Mutating a minibinder against a PilT domain protein

The binder covered a mixed surface on the PilT domain-containing protein from Glycocaulis alkaliphilus: a largely nonpolar helical patch, a strand presenting phenylalanine and arginine, and an acidic edge. All structures and effects described here are predictions from modelling, and none was tested in an experiment.

Target sequence: MLDASVAIAWVLPSQSTPATQKLLAQSDEYELAAPYIFGWEVGNQFVRFSRRGLIYQDALDGLDALGIRYFAPASIDDTLASGQGALAANLSLFDFAYLSLAVTLDAPLASRDAGLLAACEALGAPFIDLR

Starting 81-residue binder: LSHVLALVSFELRKRQIEGGIGDAEVELAALEAAARAAGISPSDPVYAKRRRRIKNWIRRLKRLYPEIDEGDRRDRRRRRQ

Here is the predicted structure of the unmutated complex.
């Protein structure tokens, strides 16, 4: 399971790190998954970077090549009901969407986001630090 | 980890996984249709690997939530009768 920060690092060479490149080289050994909020977050970053010269379609093609499996909430009611868990975990609903999907899939959360990684550590949820 | 599981209701998790299985089944059907249209052999190594990877993913999701697979078997039996 991955967050937007990892996908951005893979699509944009200027954001690449040794850790992100090592995991990408092993892509045949795992599946990638993300919650639907990931699309809004990554898309927003691609829009911002496109104002500074990124070719938006090239970024979309790079993202598509990763073969990410997206998981939508079944309904808006399910999205809003998950807010109880976000409150209990002391997370934003956006951050809880990533954590809850990782737990649902019984898979580690891969991230470069310090806040999200700290939440995984505090809750004992498996994670992959790609900073 | 059990702490986080207590924060995420089973029914919410189940419904989300049901959607993921459905999407993967659509992906599999689309892959198979595209291969037929392109005349790709079922034994083609690239095609066979992609097909197996999707099927393994569906199997993994069903193993996490076996209630989904059990319900699907009951529904298939009813429609065949």
């Amino acid at each position: 399971m991955l967050d937007a920060s990892v996908a951005i690092a893979w699509v944009l060479p200027s954001q690449s790190t040794p850790a992100t490149q090592k995991l990408l080289a092993q892509s045949d050994e795992y599946e990638l998954a993300a919650p639907y909020i990931f699309g809004w977050e990554v898309g927003n970053q691609f829009v911002r970077f496109s104002r500074r010269g990124l070719i938006y379609q090239d970024a979309l093609d790079g993202l598509d090549a990763l073969g990410i499996r997206y998981f939508a909430p079944a309904s808006i009611d399910d999205t809003l009901a998950s807010g109880q868990g976000a409150l209990a975990a002391n997370l934003s609903l956006f951050d809880f969407a990533y954590l809850s999907l990782a737990v649902t899939l019984d898979a580690p959360l891969a991230s470069r986001d310090a806040g999200l990684l700290a939440a995984c550590e505090a809750l004992g949820a498996p994670f992959i630090d790609l900073r | 980890l059990s702490h986080v599981l207590a924060l995420v209701s089973f029914e919410l998790r189940k419904r989300q996984i049901e959607g993921g299985i459905g999407d993967a089944e659509v992906e599999l059907a689309a892959l198979e249709a595209a291969a037929r249209a392109a005349g790709i052999s079922p034994s083609d190594p690239v095609y066979a690997k992609r097909r197996r990877r999707i099927k393994n993913w569906i199997r993994r999701l069903k193993r996490l939530y076996p209630e989904i697979d059990e319900g699907d078997r009951r529904d298939r039996r009813r429609r065949r009768q």

Binder Val4, Leu7 and Val8 covered the patch around target Phe96 and Val103. The second helix ran past target Asp78 and Thr104. On the third, Trp57 and Leu61 rested against target Phe71, while Arg53 reached target Asp28 and Glu31. Each design was compared with the parent sequence, meaning the best binder up to that point.

The first design combined Leu1→Gln, Gly20→Leu, Glu27→Phe and Arg60→His, and was predicted to be very harmful. Leu1 had lain against target Val103 and Ala125, Gly20 had grazed Phe71, Glu27 had paired with Arg69, and Arg60 had hydrogen-bonded to the Leu105 backbone. The mutant could not be placed reliably, so no single loss could be blamed.

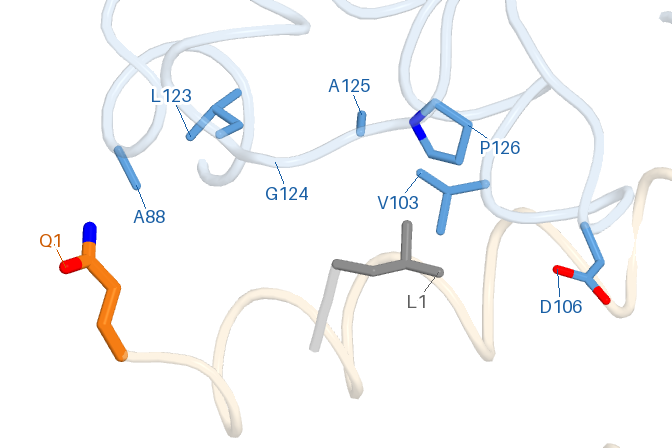
Leu1→Gln overlaid on the parent pose near target Val103 and Ala125, with the old side chain gray, the new one orange and target residues blue. In every panel, a dashed line is a polar contact in that particular model; some don't hold up in repeat predictions, and the text doesn't count them.

Gln16→Phe, Lys49→Tyr, Arg53→Phe and Arg60→Tyr together were strongly disfavored by the calculation. Aromatic rings replaced a glutamine beside target Phe71 and three basic residues, two of which had formed salt bridges at the acidic edge. Losing several polar interactions at once may have mattered, but the new binding geometry was uncertain.

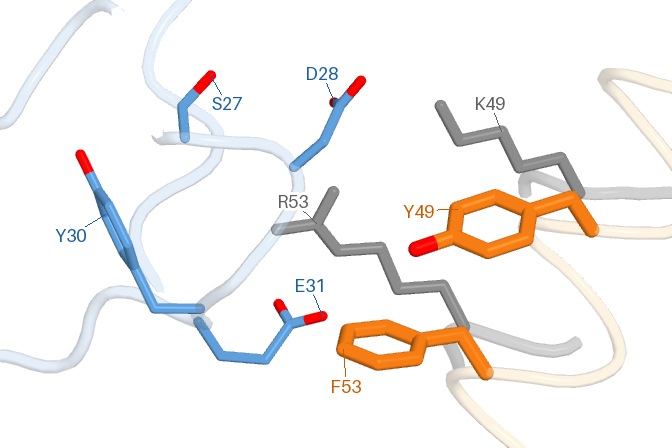
Arg53→Phe and Lys49→Tyr overlaid on the parent pose near target Asp28 and Glu31.

Arg53→Val alone was predicted to be harmless, though it was not adopted. Arginine had formed salt bridges with target Asp28 and Glu31 and hydrogen bonds to the Ser27 and Tyr30 backbone, whereas valine only brushed Glu31 and Arg69. The network seemed dispensable, perhaps because water competes well for such polar groups.

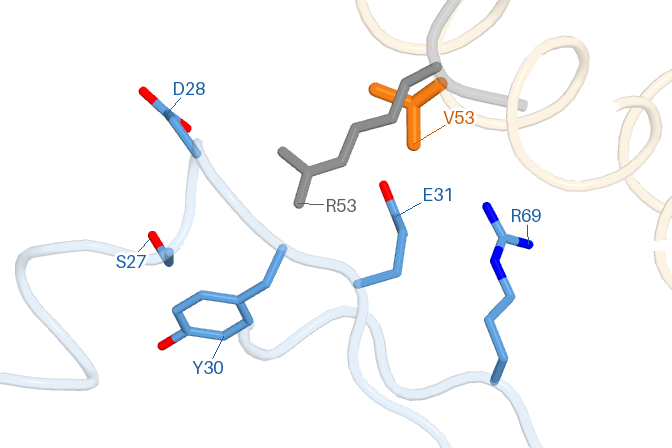
Arg53→Val beside target Asp28, Glu31 and Arg69.

A design with Val4→Tyr, Glu27→Arg, Arg60→His and Leu61→Phe was predicted to be very harmful. Val4 had nestled among target Leu99, Val103 and Leu123, and Leu61 against target Phe71. Larger rings may have crowded these sites, and Arg27 may have repelled target Arg69, but no dependable complex emerged to check either idea.

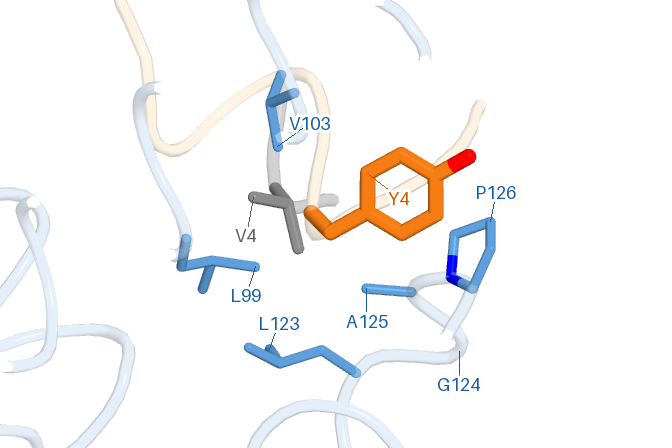
Val4→Tyr with target Leu99, Val103 and Leu123.

Leu61→His by itself was strongly disfavored. Leucine had offered target Phe71 a nonpolar partner, and with the more polar histidine the binder had no well-defined placement. Because only one residue changed, this pointed to an important hydrophobic position, whether for the interface or for the binder's own fold.

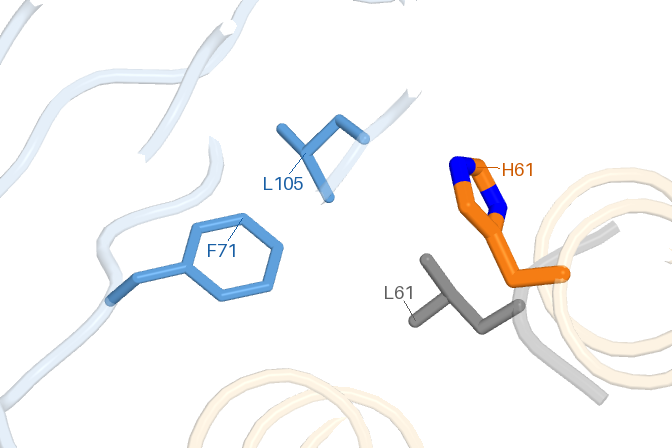
Leu61→His with target Phe71 and Leu105.

Arg13→Lys, Ile17→Glu, Arg53→Leu and Arg60→Glu were predicted to be very harmful as a set. Arg13 and Ile17 had both leaned on target Thr104. A charge in place of isoleucine, or loss of the Arg60 hydrogen bond, could have been costly, although the modelled arrangement was too uncertain to tell.

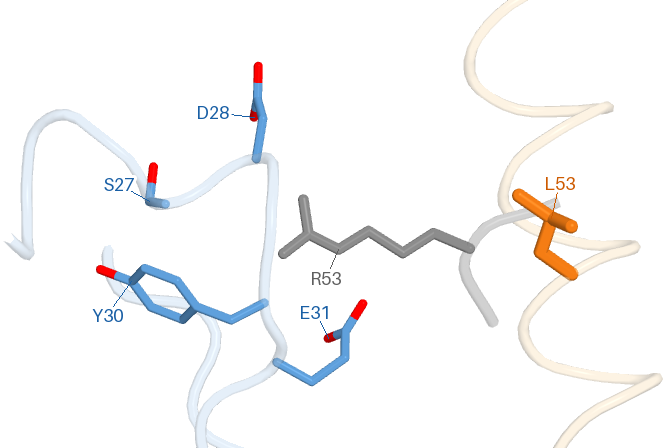
Arg53→Leu overlaid on the parent pose near target Asp28 and Glu31.

Leu5→Met came out neutral in the calculation, leaving the parent sequence in place. Methionine touched target Val103 more lightly than leucine had. Elsewhere, gains and losses may have cancelled: binder Val8 exchanged target Phe96 for Val103, Leu12 reached target Ser82, and Tyr65 lost its hydrogen bond to target Thr104.

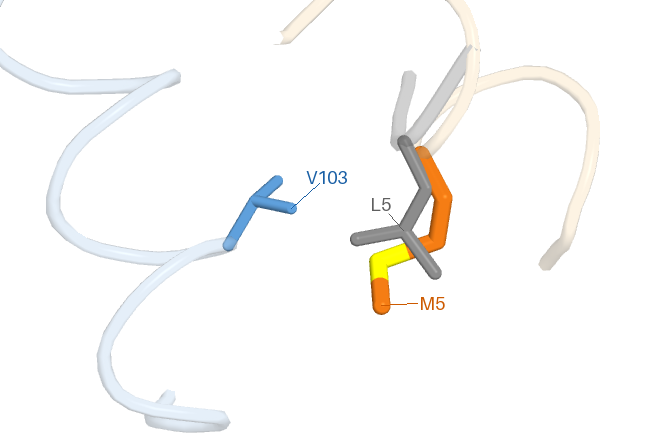
Leu5→Met beside target Val103.

The combination of Leu1→Phe, Gly20→Pro, Ala24→Val and Arg53→Glu was disfavored. Phe1 added contact with target Leu123, and Pro20 and Val24 settled against target Phe71 and Arg69, but Glu53 found no lasting partner. Proline within a helix, or an acid facing the acidic edge, may have outweighed the extra packing.

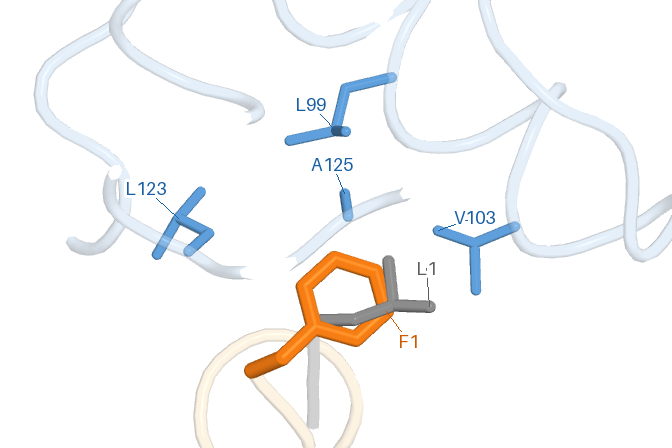
Leu1→Phe near target Val103, Leu123 and Ala125, with the old binder overlaid on the new pose.

Leu5→Glu was predicted to be helpful, and this design became the parent sequence. Glutamate kept leucine's contact with target Val103, while binder Val8 gained Val103 and Leu12 gained target Ser82. Methionine had brought the same gains along with losses. Glutamate possibly suited a rim position, where its carbons could pack and its charge stay in water.

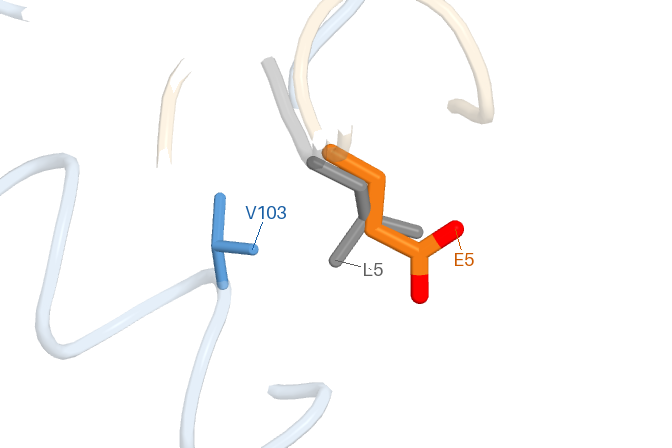
Leu5→Glu beside target Val103.

The calculation then assessed Arg13→Tyr and disfavored it. Arginine had lain across target Val103 and Thr104. Tyrosine kept Thr104 and hydrogen-bonded to target Ser100, but left Val103, and binder Val4 lost target Leu99. The added hydrogen bonding apparently did not repay the lost packing.

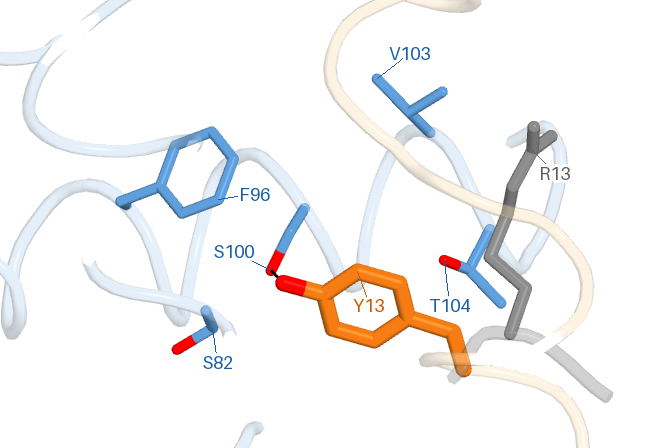
Arg13→Tyr with target Ser100, Val103 and Thr104.

Gln16→Leu was predicted to be harmless and was not kept. Glutamine had touched target Phe71 and hydrogen-bonded to Thr104, and leucine rested against both. Nonpolar contact seemed an even exchange for that bond.

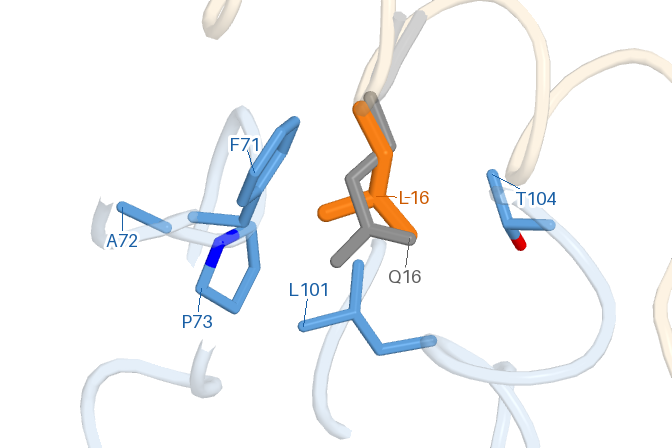
Gln16→Leu with target Phe71 and Thr104.

Leu7→Ala, Gln16→Thr, Arg53→Met and Ile68→Val were together predicted to be harmful. Ala7 retained target Phe96 and met Gly85, but no longer reached Ala88 or Ala89. Thr16 and Met53 lacked their predecessors' polar bonds, and Val68 lost a faint contact with target Thr104. Since valine had been tolerated at position 53, thinner packing at position 7 was a plausible cause, though not isolated.

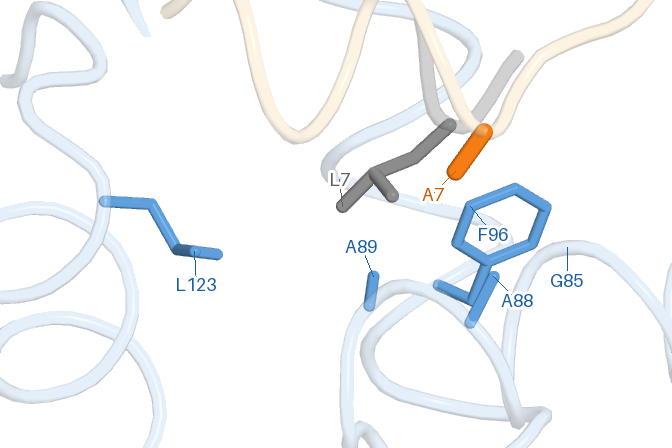
Leu7→Ala with target Gly85, Ala88, Ala89 and Phe96.

A design carrying Leu12→Met, Arg13→Asp, Glu27→Ala and Leu64→Ile was strongly disfavored. The original residues had met target Asp78 and Ser82, Val103 and Thr104, Arg69, and Leu105, respectively. Aspartate may have been too short to replace arginine's packing, but without a trustworthy placement the cause stayed open.

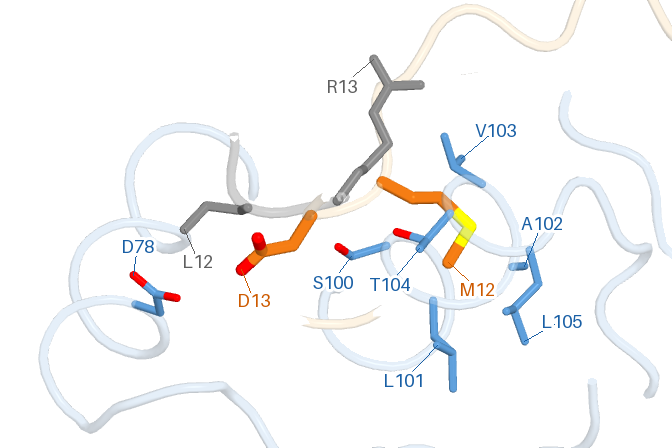
Leu12→Met and Arg13→Asp overlaid on the parent pose near target Asp78, Val103 and Thr104.

Ile54→Thr was favored by the calculation and joined Glu5 in the parent sequence. Both side chains only skimmed target Arg69, so the contacts did not explain the gain.

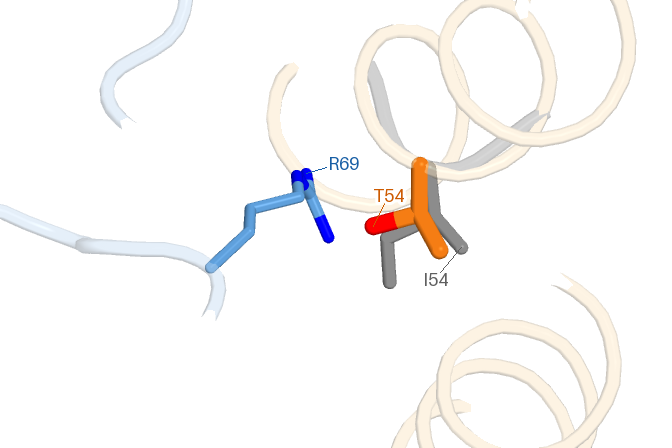
Ile54→Thr beside target Arg69.

Glu11→Ser, Gly22→Ala, Asn56→Arg and Glu70→Ala were predicted to be helpful, and all four were carried forward. None of the old residues had held a persistent target contact. Arg56 now just reached target Asp28 and Glu31, and binder Arg53 gained a hydrogen bond to the Asp28 backbone. Better charge matching, or alanine's preference for helices, may have contributed, but the effects could not be separated.

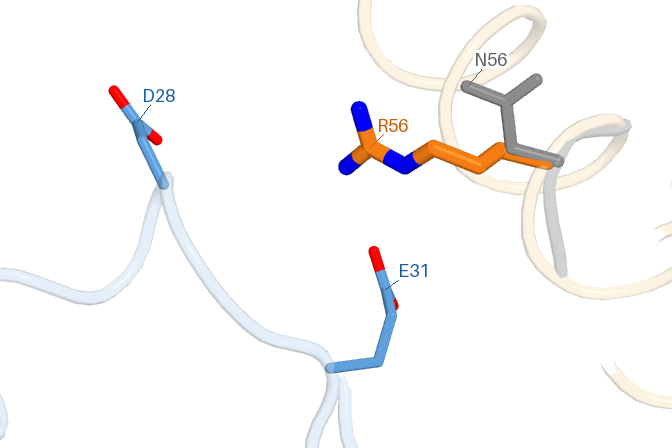
Asn56→Arg near target Asp28 and Glu31.

Lys49→Glu was predicted to be harmless, and the parent sequence stood. The salt bridge to target Asp28 disappeared, while binder His3 picked up target Leu123. Tolerance of a full charge reversal suggested that this bridge contributed little.

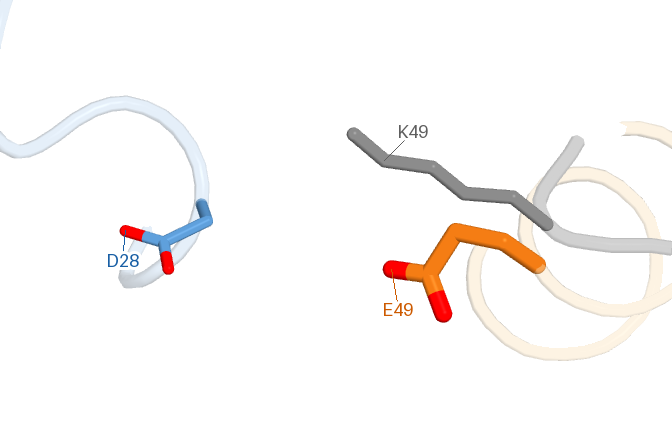
Lys49→Glu near target Asp28.

Glu27→Asn made no appreciable difference to the calculation and was not retained. Asparagine gave up the salt bridge to target Arg69, a loss possibly offset by new contacts from binder Gln16 to target Ser100 and Leu101.

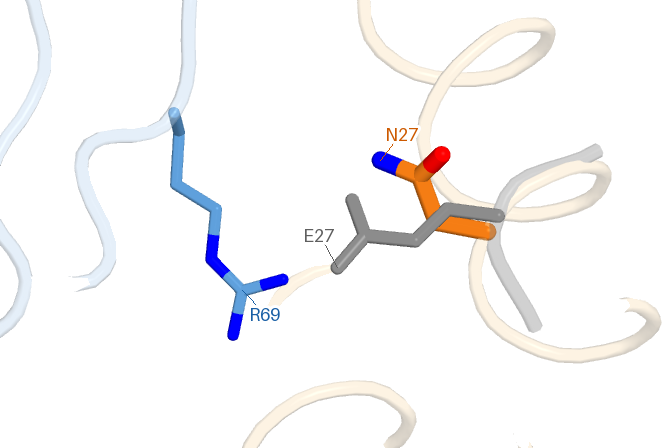
Glu27→Asn near target Arg69.

The best design overall carried Leu5→Glu, Glu11→Ser, Gly22→Ala, Ile54→Thr, Asn56→Arg and Glu70→Ala. It was strongly favored over the starting binder, and its interface was modelled with confidence.

Final sequence: LSHVEALVSFSLRKRQIEGGIADAEVELAALEAAARAAGISPSDPVYAKRRRRTKRWIRRLKRLYPEIDAGDRRDRRRRRQ

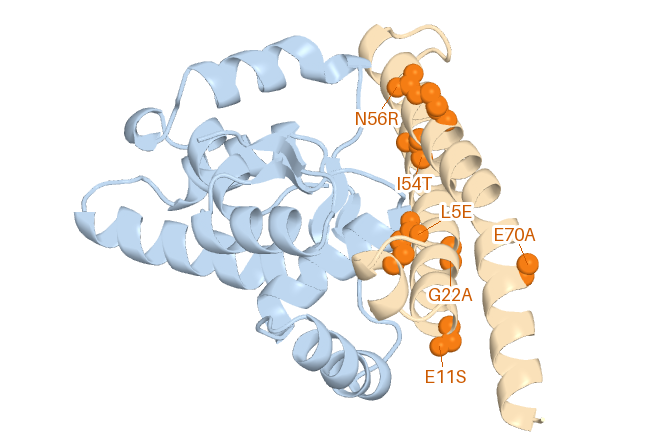
The whole final complex, with the target pale blue, the binder pale orange and side chains that differ from the start as orange spheres.

Taken together, the predictions favored a binder with nonpolar side chains on two areas: Val4, Leu7 and Val8 on the target's helical patch, and Ile17, Trp57, Leu61 and Leu64 around target Phe71, Thr104 and Leu105. Single mutations supported leucine over histidine at position 61 and arginine over tyrosine at 13. The case for the other nonpolar residues, and for the Arg60 backbone hydrogen bond, rested on contacts or combined mutations. Position 5 preferred glutamate, and position 16 accepted glutamine or leucine.

The salt bridges from binder positions 27, 49 and 53 could each be given up, and the predicted gains came from peripheral positions. The calculation thus favored preserving the nonpolar core while tuning its surroundings, and avoiding histidine against target Phe71 or sets of mutations that resized core residues or removed several polar contacts at once.